User: The target is a phage tail protein from Streptococcus.

Target sequence: MAKIKKIPVGLEAIGTKVVVNPKYREVVSGNAENFVPFREFEVSGDQQNSVIIRVYGLGNSDTPKTKGLTMVKSASGLNFVTRLVGRKEEVQFEASELRFEK

Starting binder: SNYSERLLRAALRKVIRGLLKVYLKEKGYAKKSDASEEDLKEFKREQLAKMKKRFKESKNEELEEVVKEEVKKVLREVV

Predicted starting complex, target first:
């Protein structure tokens, strides 16, 4: 039996309208041998509140507006994953591409 | 790990519950027990079809079975 490491889902897993926090995390370097830069966005919708989407590759995500409300336009390759946050394993999202409304 | 998979399955069930609630509201049901068996089967078919599409037709039968199991669990909670 294969071990499940991620579960593909659609953006509706977060909501029909998904807003993004203008503050996001960008990590451009790390000690890992095959480190890939990434961004982490906090998003909210009617199904999930204040959840994290990580996008590897800085060109694979837009950045949100600094003023006003930014909505997610699309999320490609969206998956539930688990990640260690401190000493606790938690569920987060990962996307191959994340784009925002203008 | 077994813990990771349990977390992912629980997260998936939470999503399915939320989507079911939306579906029932759109169909005009006041509560879960009012839903017809046919409407619940339609919901199941729709969720499985969406997930299959997301696997990019990769033929990942084990993941498809996981999704089927979790949808069944959620529907049993309603019934």
């Amino acid at each position: 039996m294969a071990k499940i490491k991620k579960i593909p889902v659609g953006l509706e897993a977060i909501g029909t309208k998904v807003v993004v926090n203008p503050k996001y995390r960008e990590v451009v370097s790390g000690n890992a041998e095959n480190f890939v830069p990434f961004r982490e966005f906090e998003v909210s919708g009617d199904q999930q509140n204040s959840v994290i989407i990580r996008v590897y590759g800085l060109g694979n995500s837009d950045t949100p507006k600094t003023k006003g409300l930014t909505m997610v336009k699309s999320a490609s390759g969206l998956n539930f994953v688990t990640r260690l946050v401190g000493r606790k394993e938690e569920v987060q999202f990962e996307a191959s591409e994340l784009r925002f409304e203008k | 790990s077994n813990y990771s998979e349990r977390l992912l399955r629980a997260a998936l069930r939470k999503v399915i519950r939320g989507l079911l609630k939306v579906y029932l509201k759109e169909k005009g049901y006041a509560k879960k027990s009012d839903a017809s068996e046919e409407d619940l089967k339609e919901f199941k078919r729709e969720q499985l079809a969406k997930m299959k599409k997301r696997f990019k037709e990769s033929k990942n039968e084990e993941l498809e079975e996981v999704v089927k199991e979790e949808v069944k669990k959620v529907l049993r909670e309603v019934v």

All structures and outcomes here come from comparing computed predictions, not from measurements.

The first step changes binder Leu8 to Phe and Leu12 to Thr. Is that affinity-enhancing, affinity-reducing or neutral?

Reply: Strongly affinity-reducing, by prediction, so the start remains the working design. On the binder's first helix, Leu8 nestles among target Ile4, Lys5, Ile7, Phe80, Val81 and Thr82, while Leu12 meets target Ile7. The variant cannot be placed reliably. Phe may crowd this largely hydrophobic site, or Thr may cover Ile7 poorly.

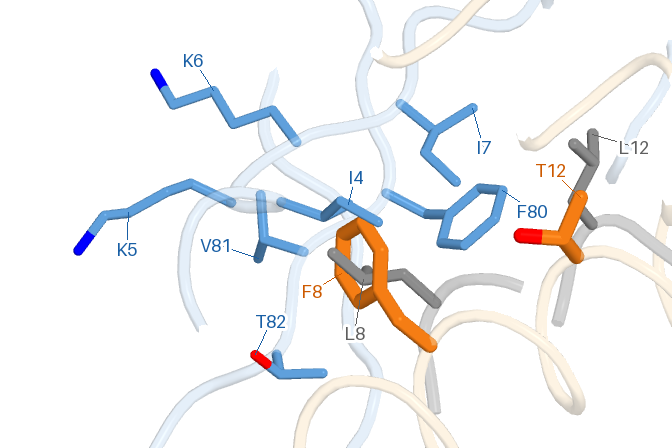
Leu8 to Phe and Leu12 to Thr, with old side chains gray, new ones orange, and target residues including Ile7, Phe80 and Thr82 blue. Only one of the repeated predictions is pictured each time, with dashes for its possible hydrogen bonds; the text goes by what most predictions agree on, which may be fewer bonds.

User: How do Val15 to Ile and Glu62 to Ser alter the interaction?

Reply: The predicted interaction is diminished. Ile15 meets the same target residues as valine, Ala13 and Phe80, while Ser62 on the third helix nearly loses glutamate's contact with target Ala2. Either change could be responsible.

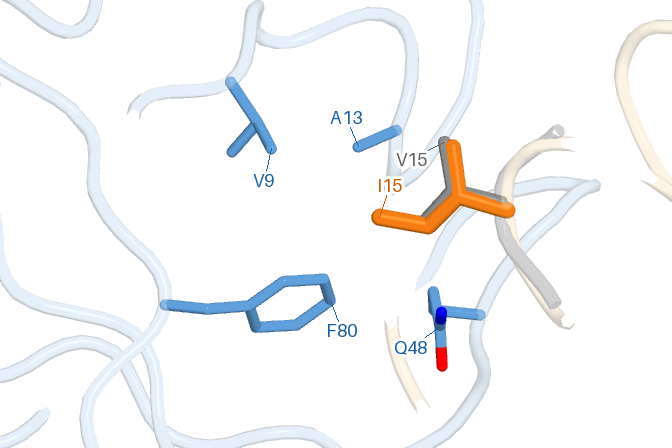
Val15 to Ile beside target Ala13 and Phe80.

User: Is Met51 to His better, worse or a tie?

Reply: A predicted tie, and methionine stays. Both side chains only graze target Pro8 and Val9 from the second helix, which may be why the swap matters little.

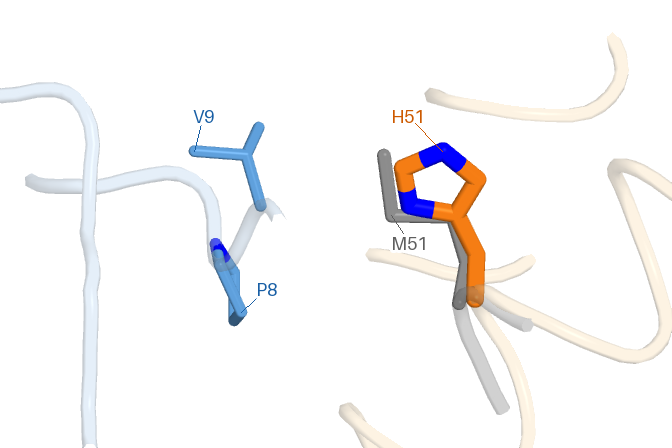
Met51 to His near target Pro8 and Val9.

User: Is Leu12 to Phe with Lys53 to Glu worth it?

Reply: Probably, yes. A gain in binding is predicted, and both enter the working design. Phe12 keeps leucine's contact with target Ile7 and also reaches Val9. A ring covering two hydrophobic residues is the likelier cause, since binder position 53 makes no lasting contact either way, but neither change is isolated.

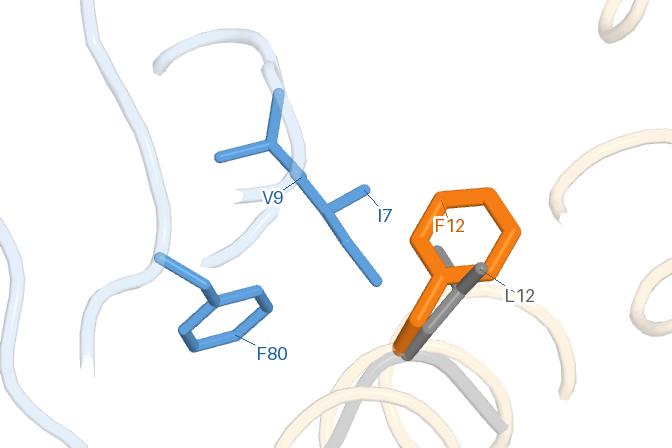
Leu12 to Phe with target Ile7, Val9 and Phe80.

User: Does Phe55 to Ala tend to improve or spoil binding?

Reply: It improves predicted binding and is kept. The ring on the second helix rests against target Pro8, which alanine merely brushes. Less contact does not itself explain a gain; perhaps removing bulk lets neighboring side chains settle more comfortably.

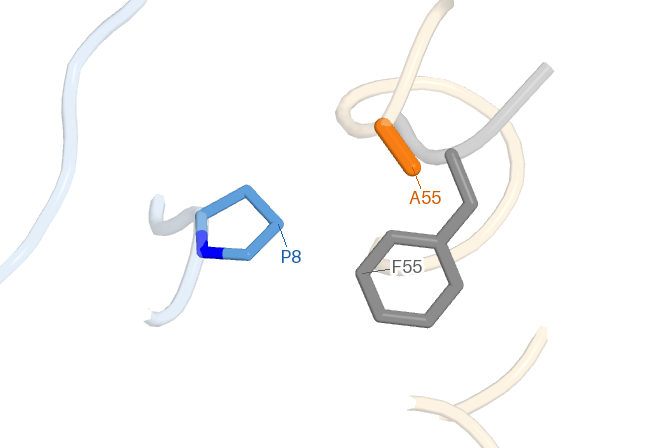
Phe55 to Ala beside target Pro8.

User: What would you expect from Ser4 to His and Glu5 to Tyr?

Reply: Expect weaker binding, so neither is kept. His4 trades serine's packing against target Thr82 for packing and a hydrogen bond with Glu89. Tyr5 still lies against target Lys3 and Ile4 but loses glutamate's hydrogen bond to the Lys3 backbone. Binder Leu7 and Leu8 gain contacts while Ala11 leaves target Phe80, suggesting that the rings shift how the helix sits.

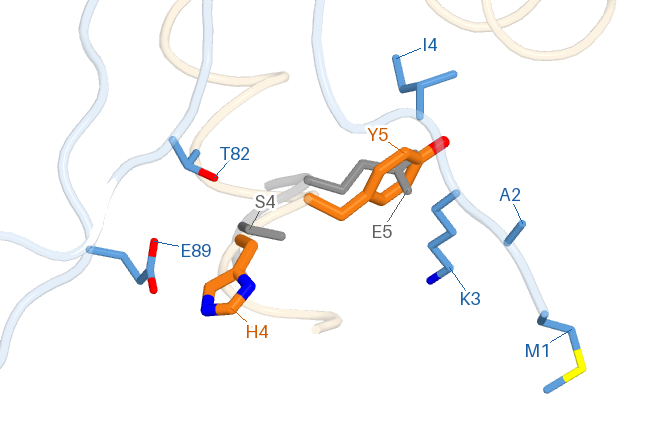
Ser4 to His and Glu5 to Tyr with target Lys3, Ile4, Thr82 and Glu89.

User: How would you categorize Arg9 to Lys with Ala11 to Pro?

Reply: Affinity-reducing, as modelled. Lys9 gives up arginine's faint contact with target Ile7. Pro11 retains alanine's partners, target Phe80 and Val91, and binder Glu5 and Leu8 even gain contacts, so the interface offers no clear explanation. Proline lacks the backbone hydrogen a helix needs and may strain the first helix.

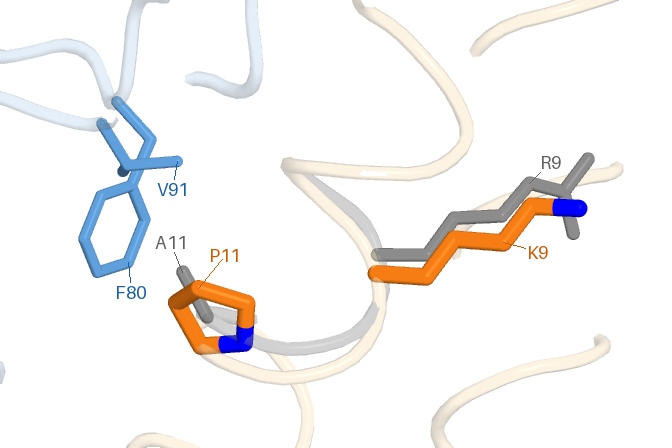
Ala11 to Pro and Arg9 to Lys with target Phe80 and Val91.

User: What does Arg54 to Gln do to the interaction?

Reply: It diminishes the computed interaction. Glutamine preserves the second helix's packing along target Pro8, Val9 and Gly10, but loses arginine's salt bridge to target Glu12. The positive charge appears to matter, and closer contact between binder Ala55 and target Pro8 does not compensate.

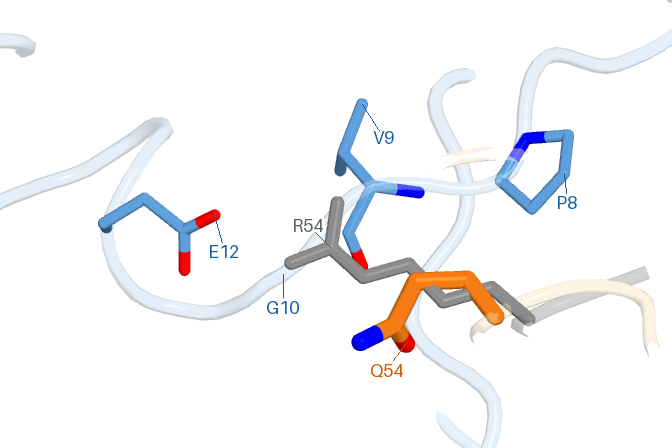
Arg54 to Gln with target Pro8, Val9, Gly10 and Glu12.

User: Better, worse or tie for Met51 to Lys and Glu62 to Asp?

Reply: Worse, in the prediction. Lys51 skims target Pro8, where methionine now has no persistent contact. Asp62 rests against target Lys3, whereas glutamate only grazes Lys3 and Ile4, and binder Glu5 reaches target Ala2. These additions leave the decline unexplained, though aspartate generally suits helices less well than glutamate.

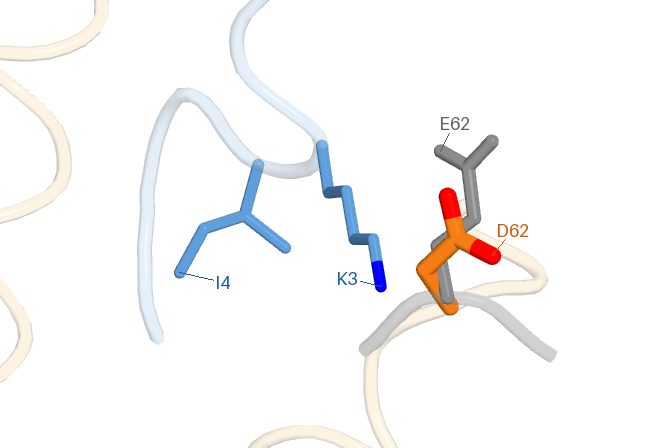
Glu62 to Asp near target Lys3 and Ile4.

User: Would Leu8 to Trp with Ala55 to Trp be worthwhile?

Reply: Probably not; binding is predicted to fall sharply. Leu8 fits among target Lys5, Ile7, Phe80, Val81 and Thr82, and Ala55 just reaches target Pro8. With two tryptophans, no dependable bound arrangement emerges. Crowding at either site is plausible.

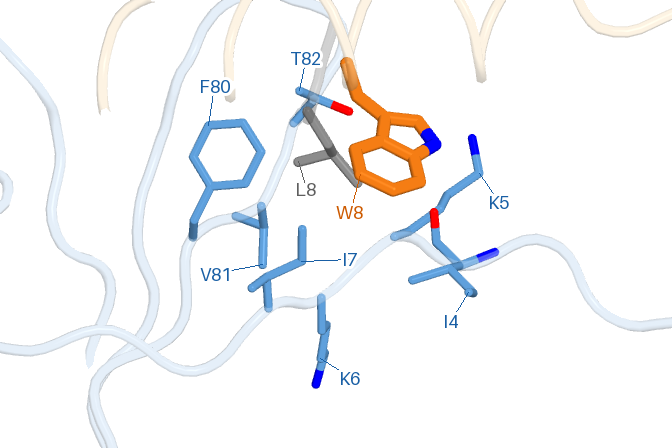
Leu8 to Trp among target Ile7, Phe80, Val81 and Thr82.

User: Do Leu8 to Trp and Leu19 to Ile improve binding or spoil it?

Reply: They spoil predicted binding badly. Trp8 keeps most of leucine's partners but loses target Val81, and position 19 moves from target Glu12 to Ala13. Binder Phe12 gains target Phe80, while binder Glu5 loses its contact with target Ile4 and its hydrogen bond to the Lys3 backbone. The large ring may be displacing the helix.

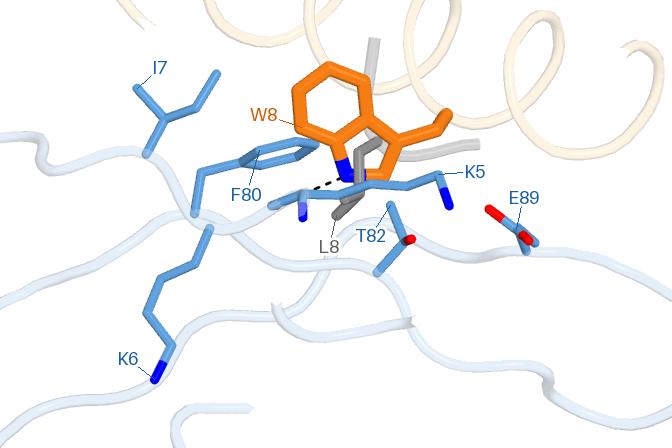
Leu8 to Trp near target Ile7, Phe80 and Thr82, with the old binder laid onto the new pose.

User: What should I expect from Arg9 to Asn and Lys50 to Arg?

Reply: Expect weaker binding, likely. Arg50 turns lysine's marginal contact with target Glu12 into a salt bridge, and Asn9 brushes target Ile4 as well as Ile7. However, binder Glu5 loses its hydrogen bond to the target's Lys3 backbone. That loss, or asparagine's poor fit to helices, may outweigh the new bridge.

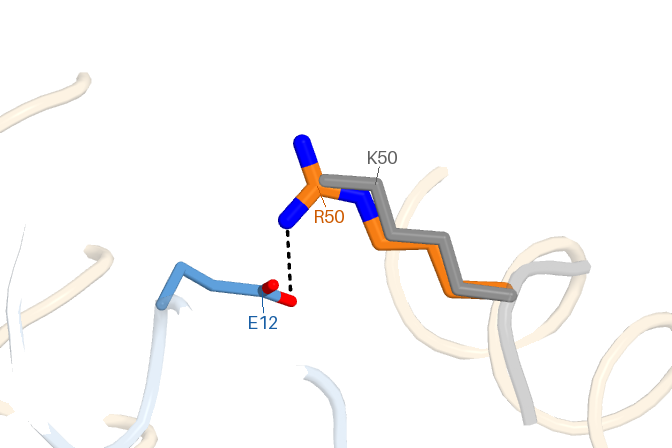
Lys50 to Arg beside target Glu12.

User: Which affinity category fits Ala11 to Leu?

Reply: Strongly affinity-reducing, by prediction. Alanine's methyl group sits against target Phe80 and Val91, whereas leucine keeps only Val91. The helix probably passes too close here to accommodate a larger side chain, even a hydrophobic one.

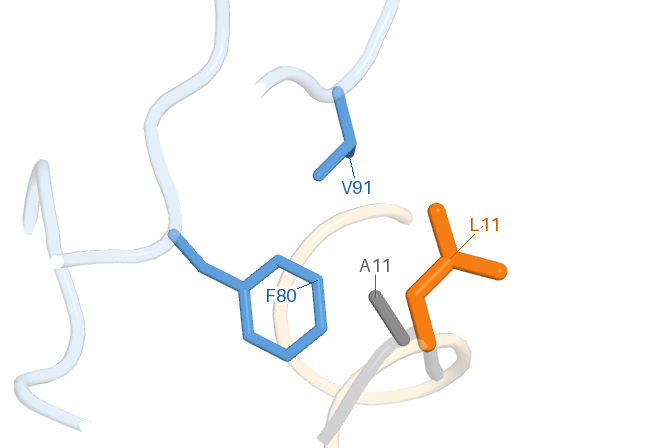
Ala11 to Leu with target Phe80 and Val91.

User: How does the interaction respond to Val15 to Ala and Leu19 to Ile?

Reply: The predicted interaction is enhanced, and both join the working design. Position 15 still meets target Ala13 and Phe80, and position 19 still meets target Glu12, so the contacts do not explain the gain. Small, helix-favoring alanine may seat better, consistent with the decline in the Ile15 variant, but Ile19 could also contribute.

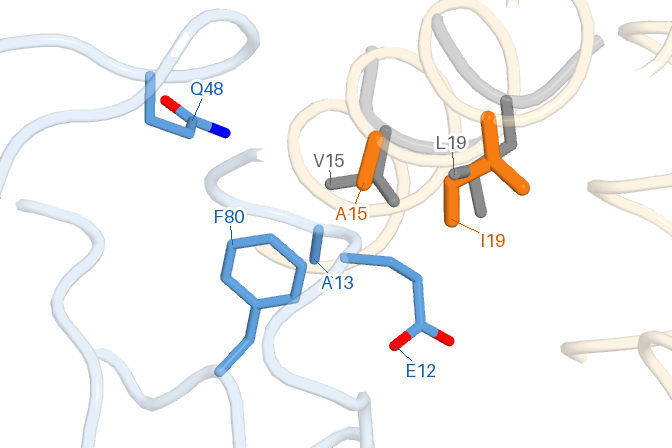
Val15 to Ala and Leu19 to Ile with target Glu12, Ala13, Gln48 and Phe80.

User: Would you tag Met51 to Tyr better, worse or tie?

Reply: Worse, as computed. Methionine lightly touches target Pro8, while tyrosine lies against Val9. That contact does not account for the loss. Since histidine is tolerated in an earlier step, tyrosine's greater length may be awkward here.

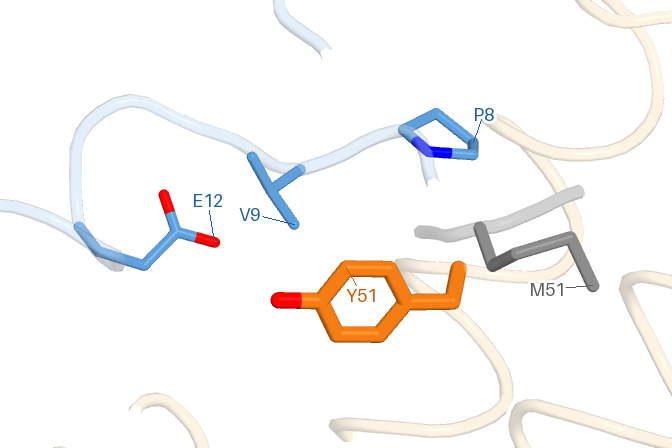
Met51 to Tyr near target Pro8, Val9 and Glu12.

User: Is Leu7 to Phe worth making?

Reply: Probably not; binding is predicted to fall. Leucine spans Thr82 and Glu89 on the target's strands. Phenylalanine keeps only Glu89, and binder Tyr3 loses its own contact with that residue. The rigid ring seems to fit this surface less well.

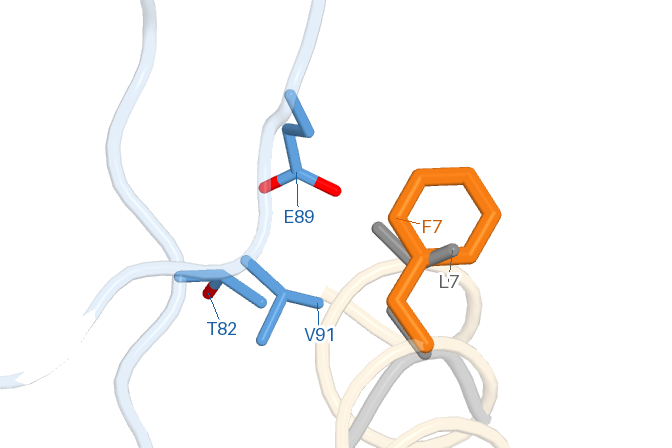
Leu7 to Phe with target Thr82, Glu89 and Val91.

User: Do Arg54 to Leu and Asn60 to Met tend to help or harm binding?

Reply: They harm it in the prediction. Leu54 keeps target Pro8 but loses Val9 and the salt bridge to Glu12. Met60, in a binder loop, reaches target Lys6 where asparagine has no stable partner. Losing the bridge is the likely cost, as with Gln54.

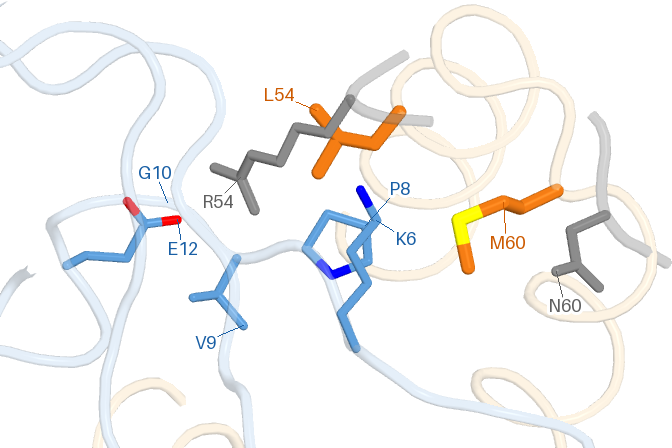
Arg54 to Leu and Asn60 to Met with target Lys6, Pro8, Val9 and Glu12.

User: What would you expect with Ser58 to Gln and Lys68 to Glu?

Reply: Expect roughly unchanged binding, so neither is adopted. Unlike serine, Gln58 reaches from the binder loop to target Lys6 and Pro8 and hydrogen-bonds to Asn79. Position 68 on the third helix stays uninvolved. The new contacts may only repay the cost of immobilizing a flexible polar side chain.

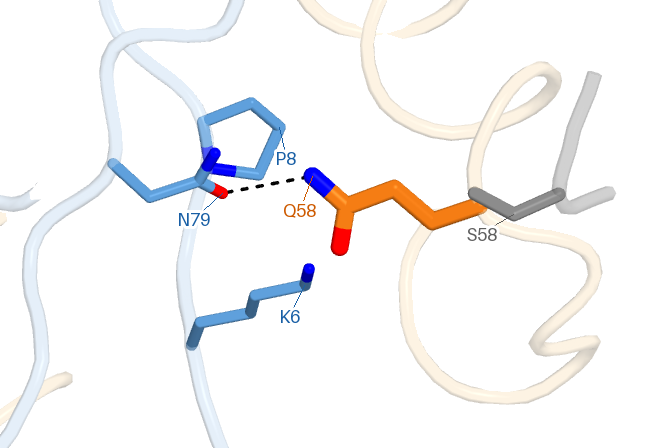
Ser58 to Gln with target Lys6, Pro8 and Asn79.

User: Which design comes out best overall?

Reply: The one carrying Leu12 to Phe, Val15 to Ala, Leu19 to Ile, Lys53 to Glu and Phe55 to Ala. It is predicted to bind far better than the start, with a confidently modelled interface.

Final binder: SNYSERLLRAAFRKAIRGILKVYLKEKGYAKKSDASEEDLKEFKREQLAKMKERAKESKNEELEEVVKEEVKKVLREVV

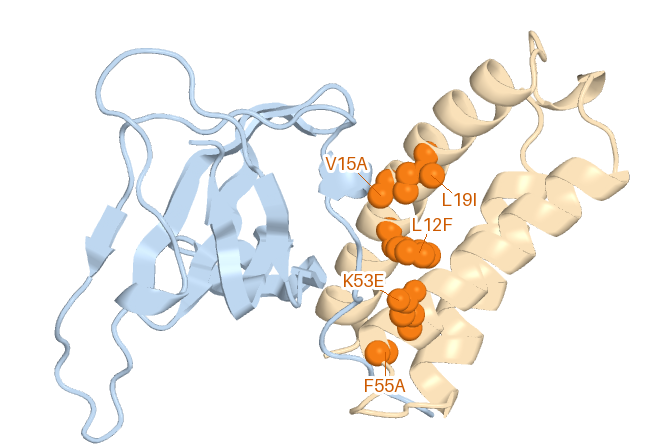
The final complex, with the target pale blue, the binder pale orange and side chains that differ from the start as orange spheres.

User: What does this target want from a binder?

Reply: The predictions favor a first helix fitted closely against target Ile7, Val9, Phe80, Thr82 and Val91, with side chains sized to each site. That means leucine at binder positions 7 and 8, alanine at 11 and 15, phenylalanine at 12 and isoleucine at 19. Single changes support the choices at 7 and 11; the others rest on paired changes.

Around this core, they favor binder Arg54 pairing with target Glu12, and a small residue at 55 beside target Pro8. In the final model, binder Lys50 also bridges to Glu12, binder Ser4 and the Gly18 backbone hydrogen-bond to target Glu89 and Gln47 respectively, and binder Leu63 and Val66 cover target Ile4, Ile7 and Pro8.

They disfavor extra bulk at binder positions 7, 11 and 55, tyrosine at 51 and an uncharged residue at 54. Paired changes also warn against rings at 4, 5 and especially 8, and proline within the first helix. Extra contacts around the edge bring no reliable predicted gain.